# Minibinder design review: a DUF4288 domain-containing protein

The target was a DUF4288 domain-containing protein from Pseudomonadota.

Target sequence: MSMFIGVDILEYLASWASSKSKIFSGESLIVELSERLGDEVKAQYIEIEGNGLLSRATLWETGNLVLEAIDIESEQHAISEIYELRDHAQIDDKLNWWLSEIATYEKV

Starting binder: MSGRSPRVVELYEEYERLRKAGFNGFNDEFVDLVVERFSDAELEEFFEIQIRYAEKAQRRRLALQ

The predicted pose of the binder on its target:
């Protein structure tokens, strides 16, 4: 059974991105939202470029979430997390954490 | 199917496991492992999510040099 019965959680990714627009502009972050992907289980990702990182958050309708950030100079992953989430609050918490890490990232 | 991750997430997990073990995830060996195990649609989704992402990061790095 889907953890998100009767809810299109992928619309939430777009809504979350919209709610963070002041942070994006204030931190000089370039943001792209993908088209929906997949057949049986749809997915969508948001990509953030800036602060020395190329970052991506991918969400599936099942509540699977992959959070990534690649340090462009080192080509090492600064963030690499895979979650199975159960509700909107968990998704919100992880996306907020991910954005916070991107915004405060310090190259070494 | 209730409670199961999509097959493309399994493909991503395999790629991440190999990458963390020091294996280059974009070589012919990885392609050989996955091409017969997953549908064209699953591979296309993974390619859009993971391979193109890694290629974009590499292009950005090369532009710095």
């Amino acid at each position: 059974m889907s953890m998100f019965i009767g809810v299109d959680i992928l619309e939430y990714l777009a809504s979350w991105a919209s709610s963070k627009s002041k942070i994006f502009s204030g931190e000089s972050l370039i943001v792209e939202l993908s088209e929906r992907l997949g057949d049986e289980v749809k997915a969508q990702y948001i990509e953030i470029e800036g602060n020395g990182l190329l970052s991506r958050a991918t969400l599936w309708e099942t509540g699977n979430l992959v959070l990534e950030a690649i340090d462009i100079e080192s080509e090492q992953h600064a963030i690499s997390e895979i979650y199975e989430l159960r509700d909107h609050a968990q998704i919100d918490d992880k996306l907020n954490w991910w954005l916070s890490e991107i915004a405060t990232y310090e190259k070494v | 199917m209730s409670g199961r991750s999509p097959r493309v997430v399994e493909l991503y997990e395999e790629y991440e496991r190999l990458r963390k073990a020091g294996f280059n995830g974009f070589n012919d060996e990885f392609v050989d492992l996955v091409v017969e195990r997953f549908s064209d649609a699953e591979l296309e989704e993974f390619f859009e999510i993971q391979i193109r992402y890694a290629e974009k990061a590499q292009r950005r790095r090369l532009a710095l040099q």

Every structure and outcome below was predicted by computation, and no affinity was measured.

## The middle of helix 3

The first mutant was Y53K. Binder Y53 lay against target L54, S55, R56, E68 and I70 and hydrogen-bonded to the backbone of L54. The binder's predicted hold on the target became far looser, and the starting design remained the parent sequence. The mutant could not be placed reliably on the target. Lysine might have paired with target E68, but its thin, flexible chain probably could not replace a broad ring lying across the strands.

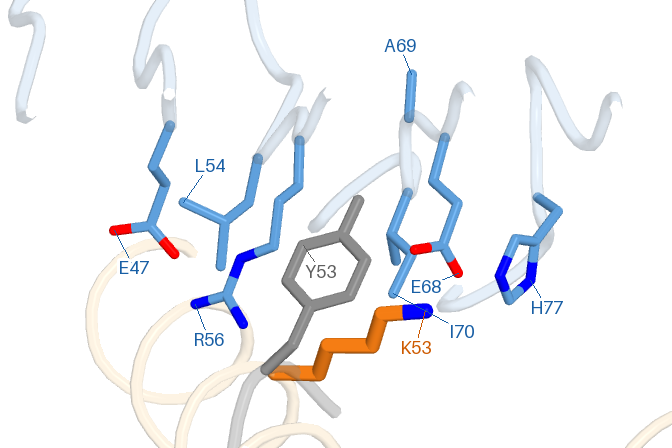
Y53K laid onto the parent pose near target L54, R56, E68 and I70, with the old side chain gray, the new one orange and target residues blue. Throughout, dashed lines are the polar contacts of just the one model drawn; the text follows the consensus of the predictions, so the two can differ.

Y53R replaced the same ring, over the same five target residues, with arginine. The computed verdict was strongly detrimental, and the mutation was dropped. Again no dependable binding arrangement emerged. Even with its flat guanidinium group, arginine seemed a poor substitute, perhaps because it brought a positive charge beside target R56 and the nonpolar L54 and I70.

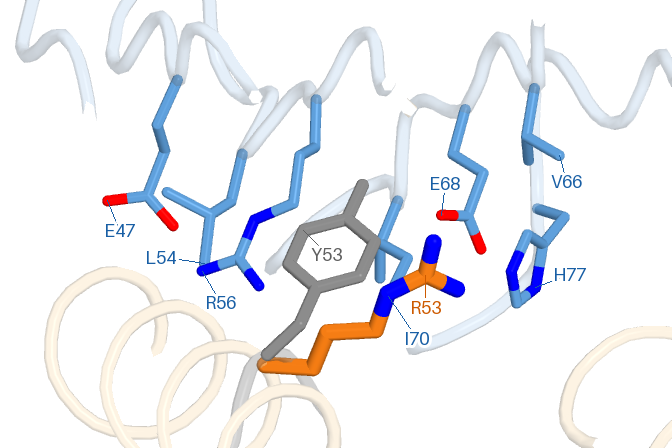
Y53R laid onto the parent pose, with target L54, R56, E68 and I70.

## The N-terminus and helix 1

S2M changed a binder loop residue that only grazed target M1 and S2. Predicted affinity stayed about the same, and the parent sequence was kept. The methionine found no lasting partner, and binder L64 lost its contact with target E73. A larger hydrophobic side chain apparently offered little without a surface to settle against.

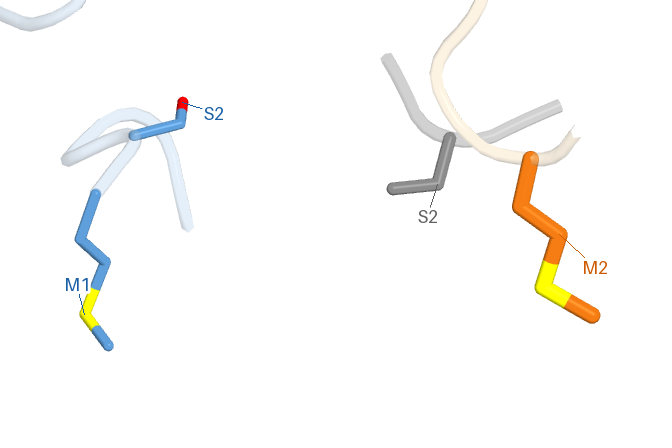
Binder mutation S2M beside target M1 and S2.

R19H altered a helix 1 arginine that rested on target H77 and hydrogen-bonded to both H77 and S80. When it was introduced into the parent sequence, modelled binding declined, so arginine stayed. Histidine preserved both interactions with target H77 but lost the bond to S80, while binder E16 gained contact with target I82. The shorter side chain probably could not span both partners.

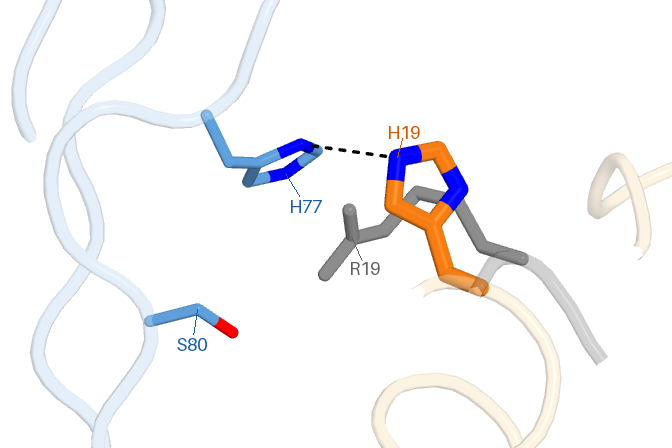
R19H with target H77 and S80.

## The loop before helix 3

F38M replaced a loop phenylalanine that had no consistent contact with the target. The prediction placed this mutant far above the parent sequence, and it became the new parent. M38 lay against target W60 and N64, and the whole binder shifted. Binder N24 now met target E75, and binder N27 touched target H77 and hydrogen-bonded to S80. In exchange, binder S5 lost its bond to target N64, and binder P6 left target V41 and W60. Flexible methionine may have fitted where the rigid ring could not, allowing better seating overall.

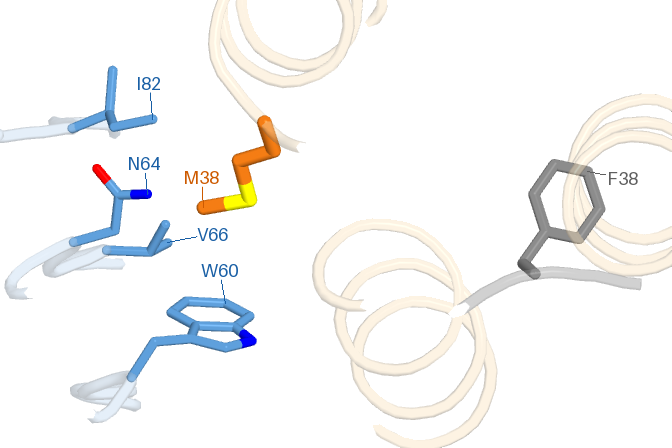
F38M with the old binder laid onto the new pose, near target W60, N64, V66 and I82.

## Helix 3 and the loop before helix 2

I49L/R60V changed two helix 3 residues. Binder I49 touched target L37, Y45 and R56, with a backbone hydrogen bond to R56, while binder R60 touched target E49 and I72 and formed a salt bridge with E49. The predicted hold was neither tighter nor looser, and neither mutation was kept.

Leucine retained target Y45 and the backbone bond, and valine retained both neighbours without the salt bridge. Binder E45 also moved from target G38 to L37 and lost its hydrogen bond to W60. The salt bridge seemed dispensable, although the two mutations could have offset each other.

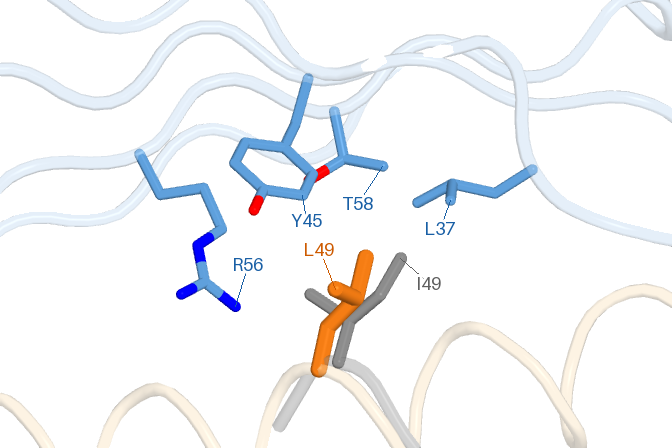
I49L, from the double mutant, with target L37, Y45, R56 and T58.

N27Y replaced the loop asparagine that touched target H77 and hydrogen-bonded to S80. The computed verdict was inconsequential, and the parent sequence stood. Tyrosine still leaned on target H77 but made no bond to S80, suggesting that this bond was worth little or that the larger ring compensated for it.

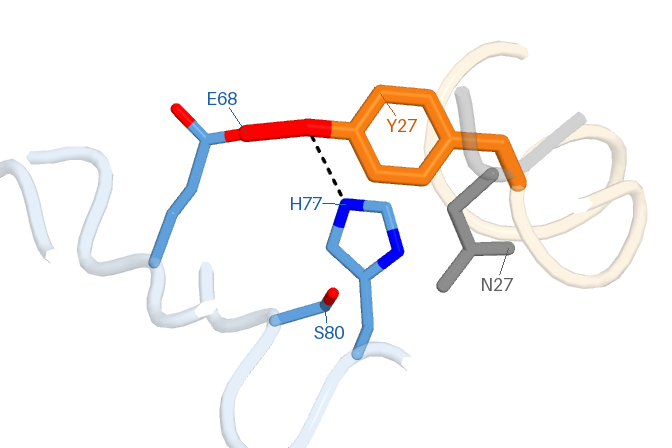
N27Y near target E68, H77 and S80.

## Helix 3 around target W60

E42R/F46A altered two binder residues that both lay against target W60. E42 also touched target V41 and T62 and hydrogen-bonded to T62 and N64. Predicted affinity went down sharply, and the pair was discarded. The mutant had no trustworthy placement from which to read contacts. Charge reversal, loss of the aromatic ring, or both could have been responsible.

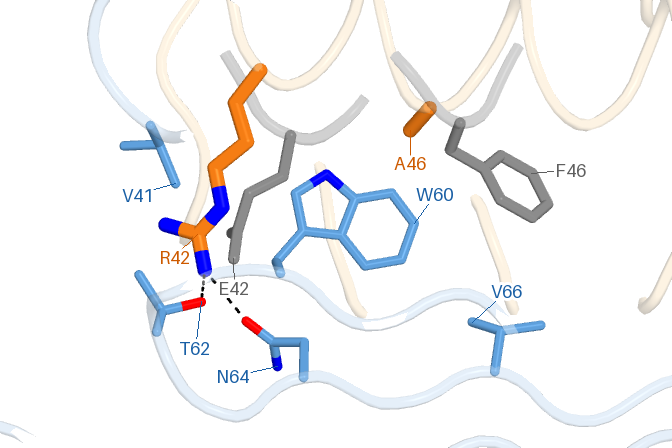
E42R/F46A with target V41, W60, T62, N64 and V66.

E42S changed only the glutamate, with its contacts to target V41, W60, T62 and N64. With this mutation in the parent sequence, modelled binding declined steeply, so E42 was retained. Serine touched only target W60 and made neither hydrogen bond, and binder N27 came away from target H77 and S80. The position therefore mattered even with binder F46 intact, probably because glutamate had both the reach and the acceptor atoms for target T62 and N64.

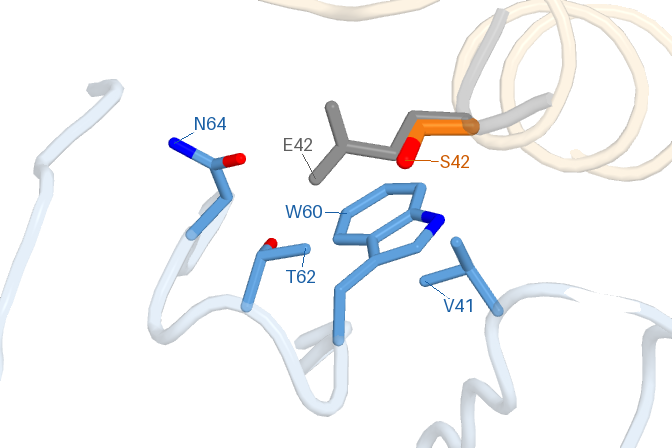
E42S with target V41, W60, T62 and N64.

## Along the binding face of helix 3

E45T/Y53F came next. Binder E45 touched target G38 and W60 and hydrogen-bonded to W60. Binder Y53, in this pose, covered target L54, R56, E68 and I70 and bonded to the backbones of L54 and I70. The calculation ranked the mutant above the parent sequence, and both mutations were carried forward.

T45 kept the bond to target W60 and met L37, while F53 covered target L54, S55, R56 and I70 without hydrogen bonds. Binder E42 added a backbone bond to target W60, and binder R52 gained a salt bridge to target E35 and contact with L37. The tyrosine hydroxyl appeared unnecessary, but this mutant could not apportion the gain.

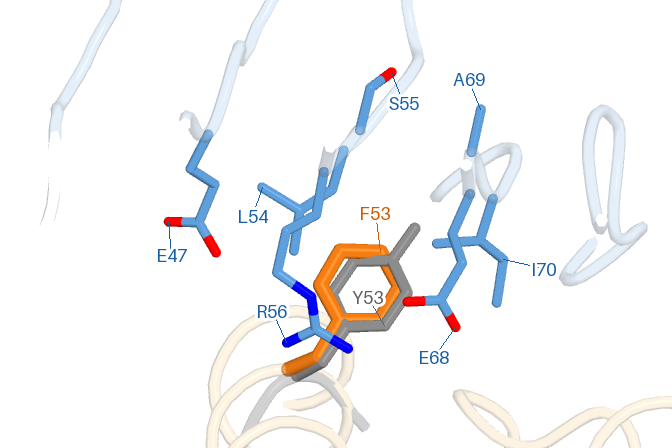
Y53F, from the double mutant, with target L54, S55, R56, E68 and I70.

R61I replaced an arginine that lay against target E75 and formed a salt bridge with it. The expected hold on the target was essentially unchanged, and R61 stayed. Isoleucine touched target I72 and E75, so added nonpolar contact may have balanced the lost charge pair.

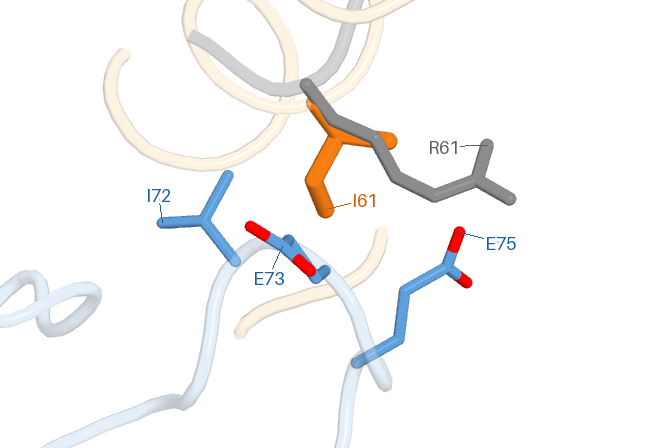
R61I near target I72, E73 and E75.

R52D reversed the charge of a residue that paired with target E35, touched L37 and hydrogen-bonded to Y45. The predicted verdict was beneficial, and this mutant became the parent sequence. D52 gave up those contacts for a salt bridge with target R56. Binder A57 gained contact with target I70, while binder I49 stopped packing against target R56 and binder K56 came close to that arginine. Aspartate probably helped by placing a negative charge in an otherwise positive cluster.

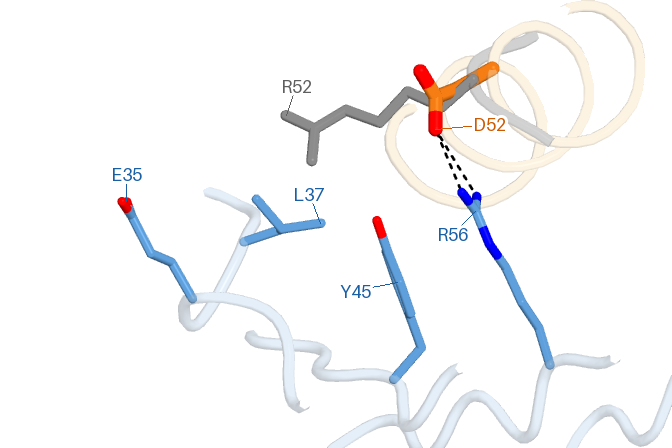
R52D with target E35, L37, Y45 and R56.

F53Y restored the hydroxyl to a ring that now touched target L54, S55, R56, E68 and I70. Predicted affinity stayed level, and F53 was kept. Tyrosine hydrogen-bonded to the backbones of target L54, A69 and I70 for no net benefit, perhaps because those bonds only repaid the cost of removing the hydroxyl from water. The tie hinted that E45T had driven the earlier paired gain, though the background now included D52.

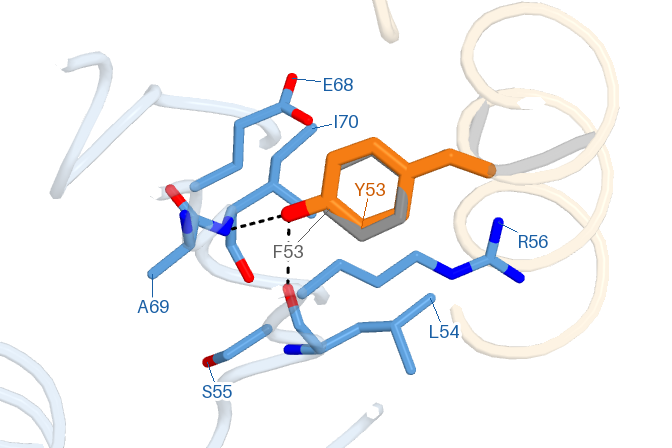
F53Y with target L54, R56, E68, A69 and I70.

## The target's E68 strand and the loop beyond it

F26P/R61I combined a loop mutation with one in helix 3. Binder F26 made a backbone hydrogen bond to target H77, and binder R61 touched target I72 and paired with E75. When both mutations were introduced, computed binding held steady, and neither was adopted.

Proline rested on target H77 without the bond, and isoleucine touched target I72 and E75. Binder N27 lost target H77 and S80, and binder F30 lost target E68, whereas binder F46 and L64 gained target V66 and I72, respectively. These gains and losses may have cancelled.

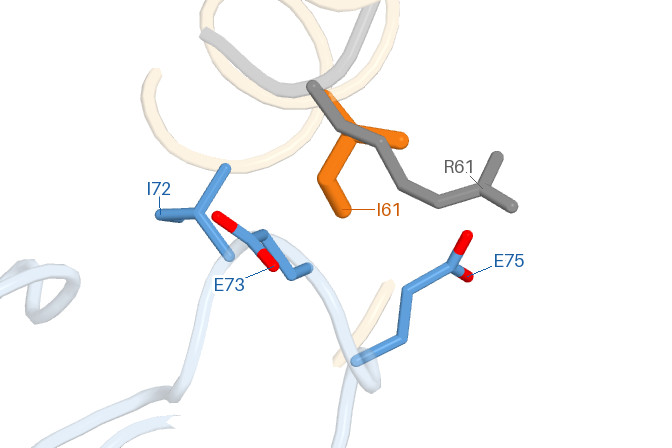
R61I, from the F26P/R61I mutant, with target I72, E73 and E75.

F46W/F53S enlarged one binder ring and removed another. F46 lay on target W60, and F53 on target L54, S55, R56, E68 and I70. The prediction put the mutant below the parent sequence, which was retained.

W46 kept target W60 and added a hydrogen bond to E68, while S53 made only a hydrogen bond to target R56. Binder F26 settled onto target E68, H77 and S80 as binder N27 and F30 lost those partners. Lost ring packing would fit the other results at position 53, but F46W was never tested alone.

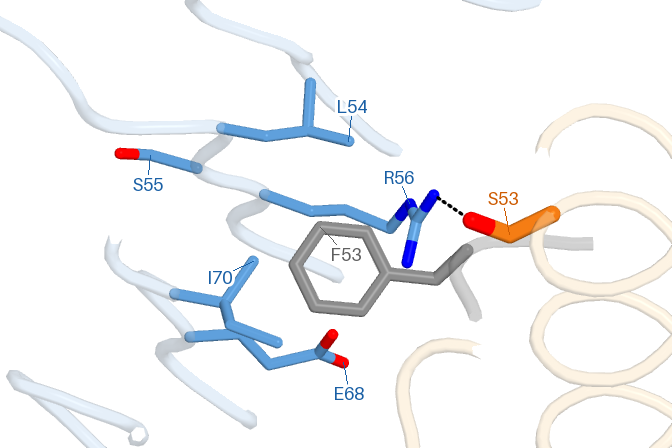
F53S, from the double mutant, with target L54, S55, R56, E68 and I70.

N24P replaced a loop asparagine that touched target E75 and hydrogen-bonded to it. The modelled grip neither tightened nor loosened, and N24 remained. Proline stayed against target E75 without the bond. Binder L64 gained target I72, while binder A57 and R60 stopped packing against target I70 and E49, respectively. The hydrogen bond at this edge seemed to contribute little.

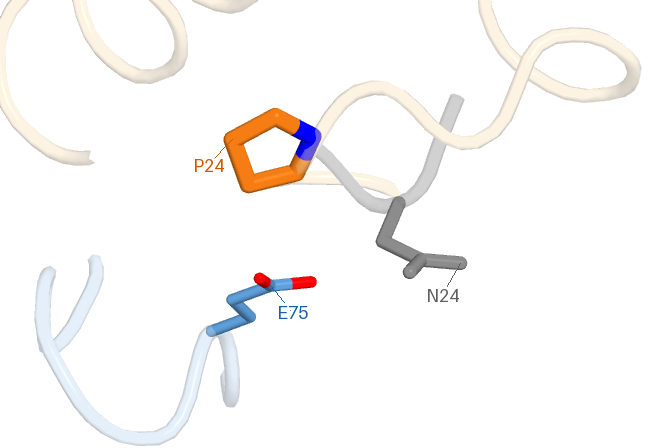
N24P beside target E75.

R61P put proline in place of the helix 3 arginine that touched target I72 and formed a salt bridge with E75. The computed verdict was severely detrimental, and the parent sequence was kept. P61 made no persistent target contact. Binder N27 and F30 lost contacts, while binder N24 and F26 gained some. Since isoleucine had been tolerated here without a salt bridge, the likelier causes were distortion of the helix by proline, which lacks a backbone NH, and the loss of packing.

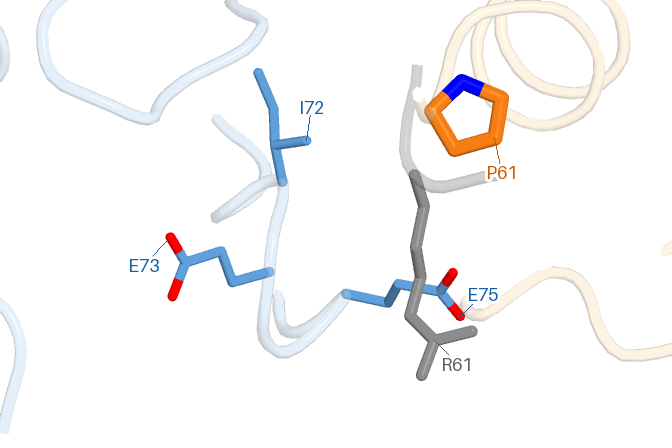
R61P near target I72, E73 and E75.

## What the target wants from a binder

The best design carried F38M/E45T/R52D/Y53F. It was predicted to bind far better than the start, with a confidently modelled interface.

Final sequence: MSGRSPRVVELYEEYERLRKAGFNGFNDEFVDLVVERMSDAELETFFEIQIDFAEKAQRRRLALQ

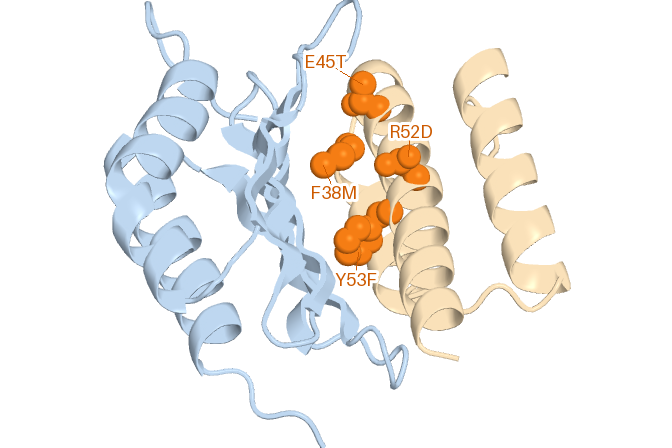
The final complex, with the target pale blue, the binder pale orange and the side chains changed from the start as orange spheres.

The predictions favored a binder that laid helix 3 across the target's strands. Around target W60, they preferred flexible methionine to phenylalanine at binder position 38, and a glutamate at 42 long enough to bond to target T62 and N64. Binder T45 and F46 completed that patch, although neither position was varied alone. Over target L54 and I70, they favored an aromatic ring at binder position 53, with phenylalanine and tyrosine serving about equally. Beside it, aspartate at 52 suited target R56.

The edges were more permissive. Binder positions 24, 26, 27, 60 and 61 each gave up a hydrogen bond or salt bridge, alone or in a double mutant, with little predicted change. The predictions argued against lysine or arginine at binder position 53, and probably a small polar residue there too. They also disfavored shortening E42 to serine, placing proline in helix 3 at position 61 and, in the starting pose, exchanging R19 for histidine.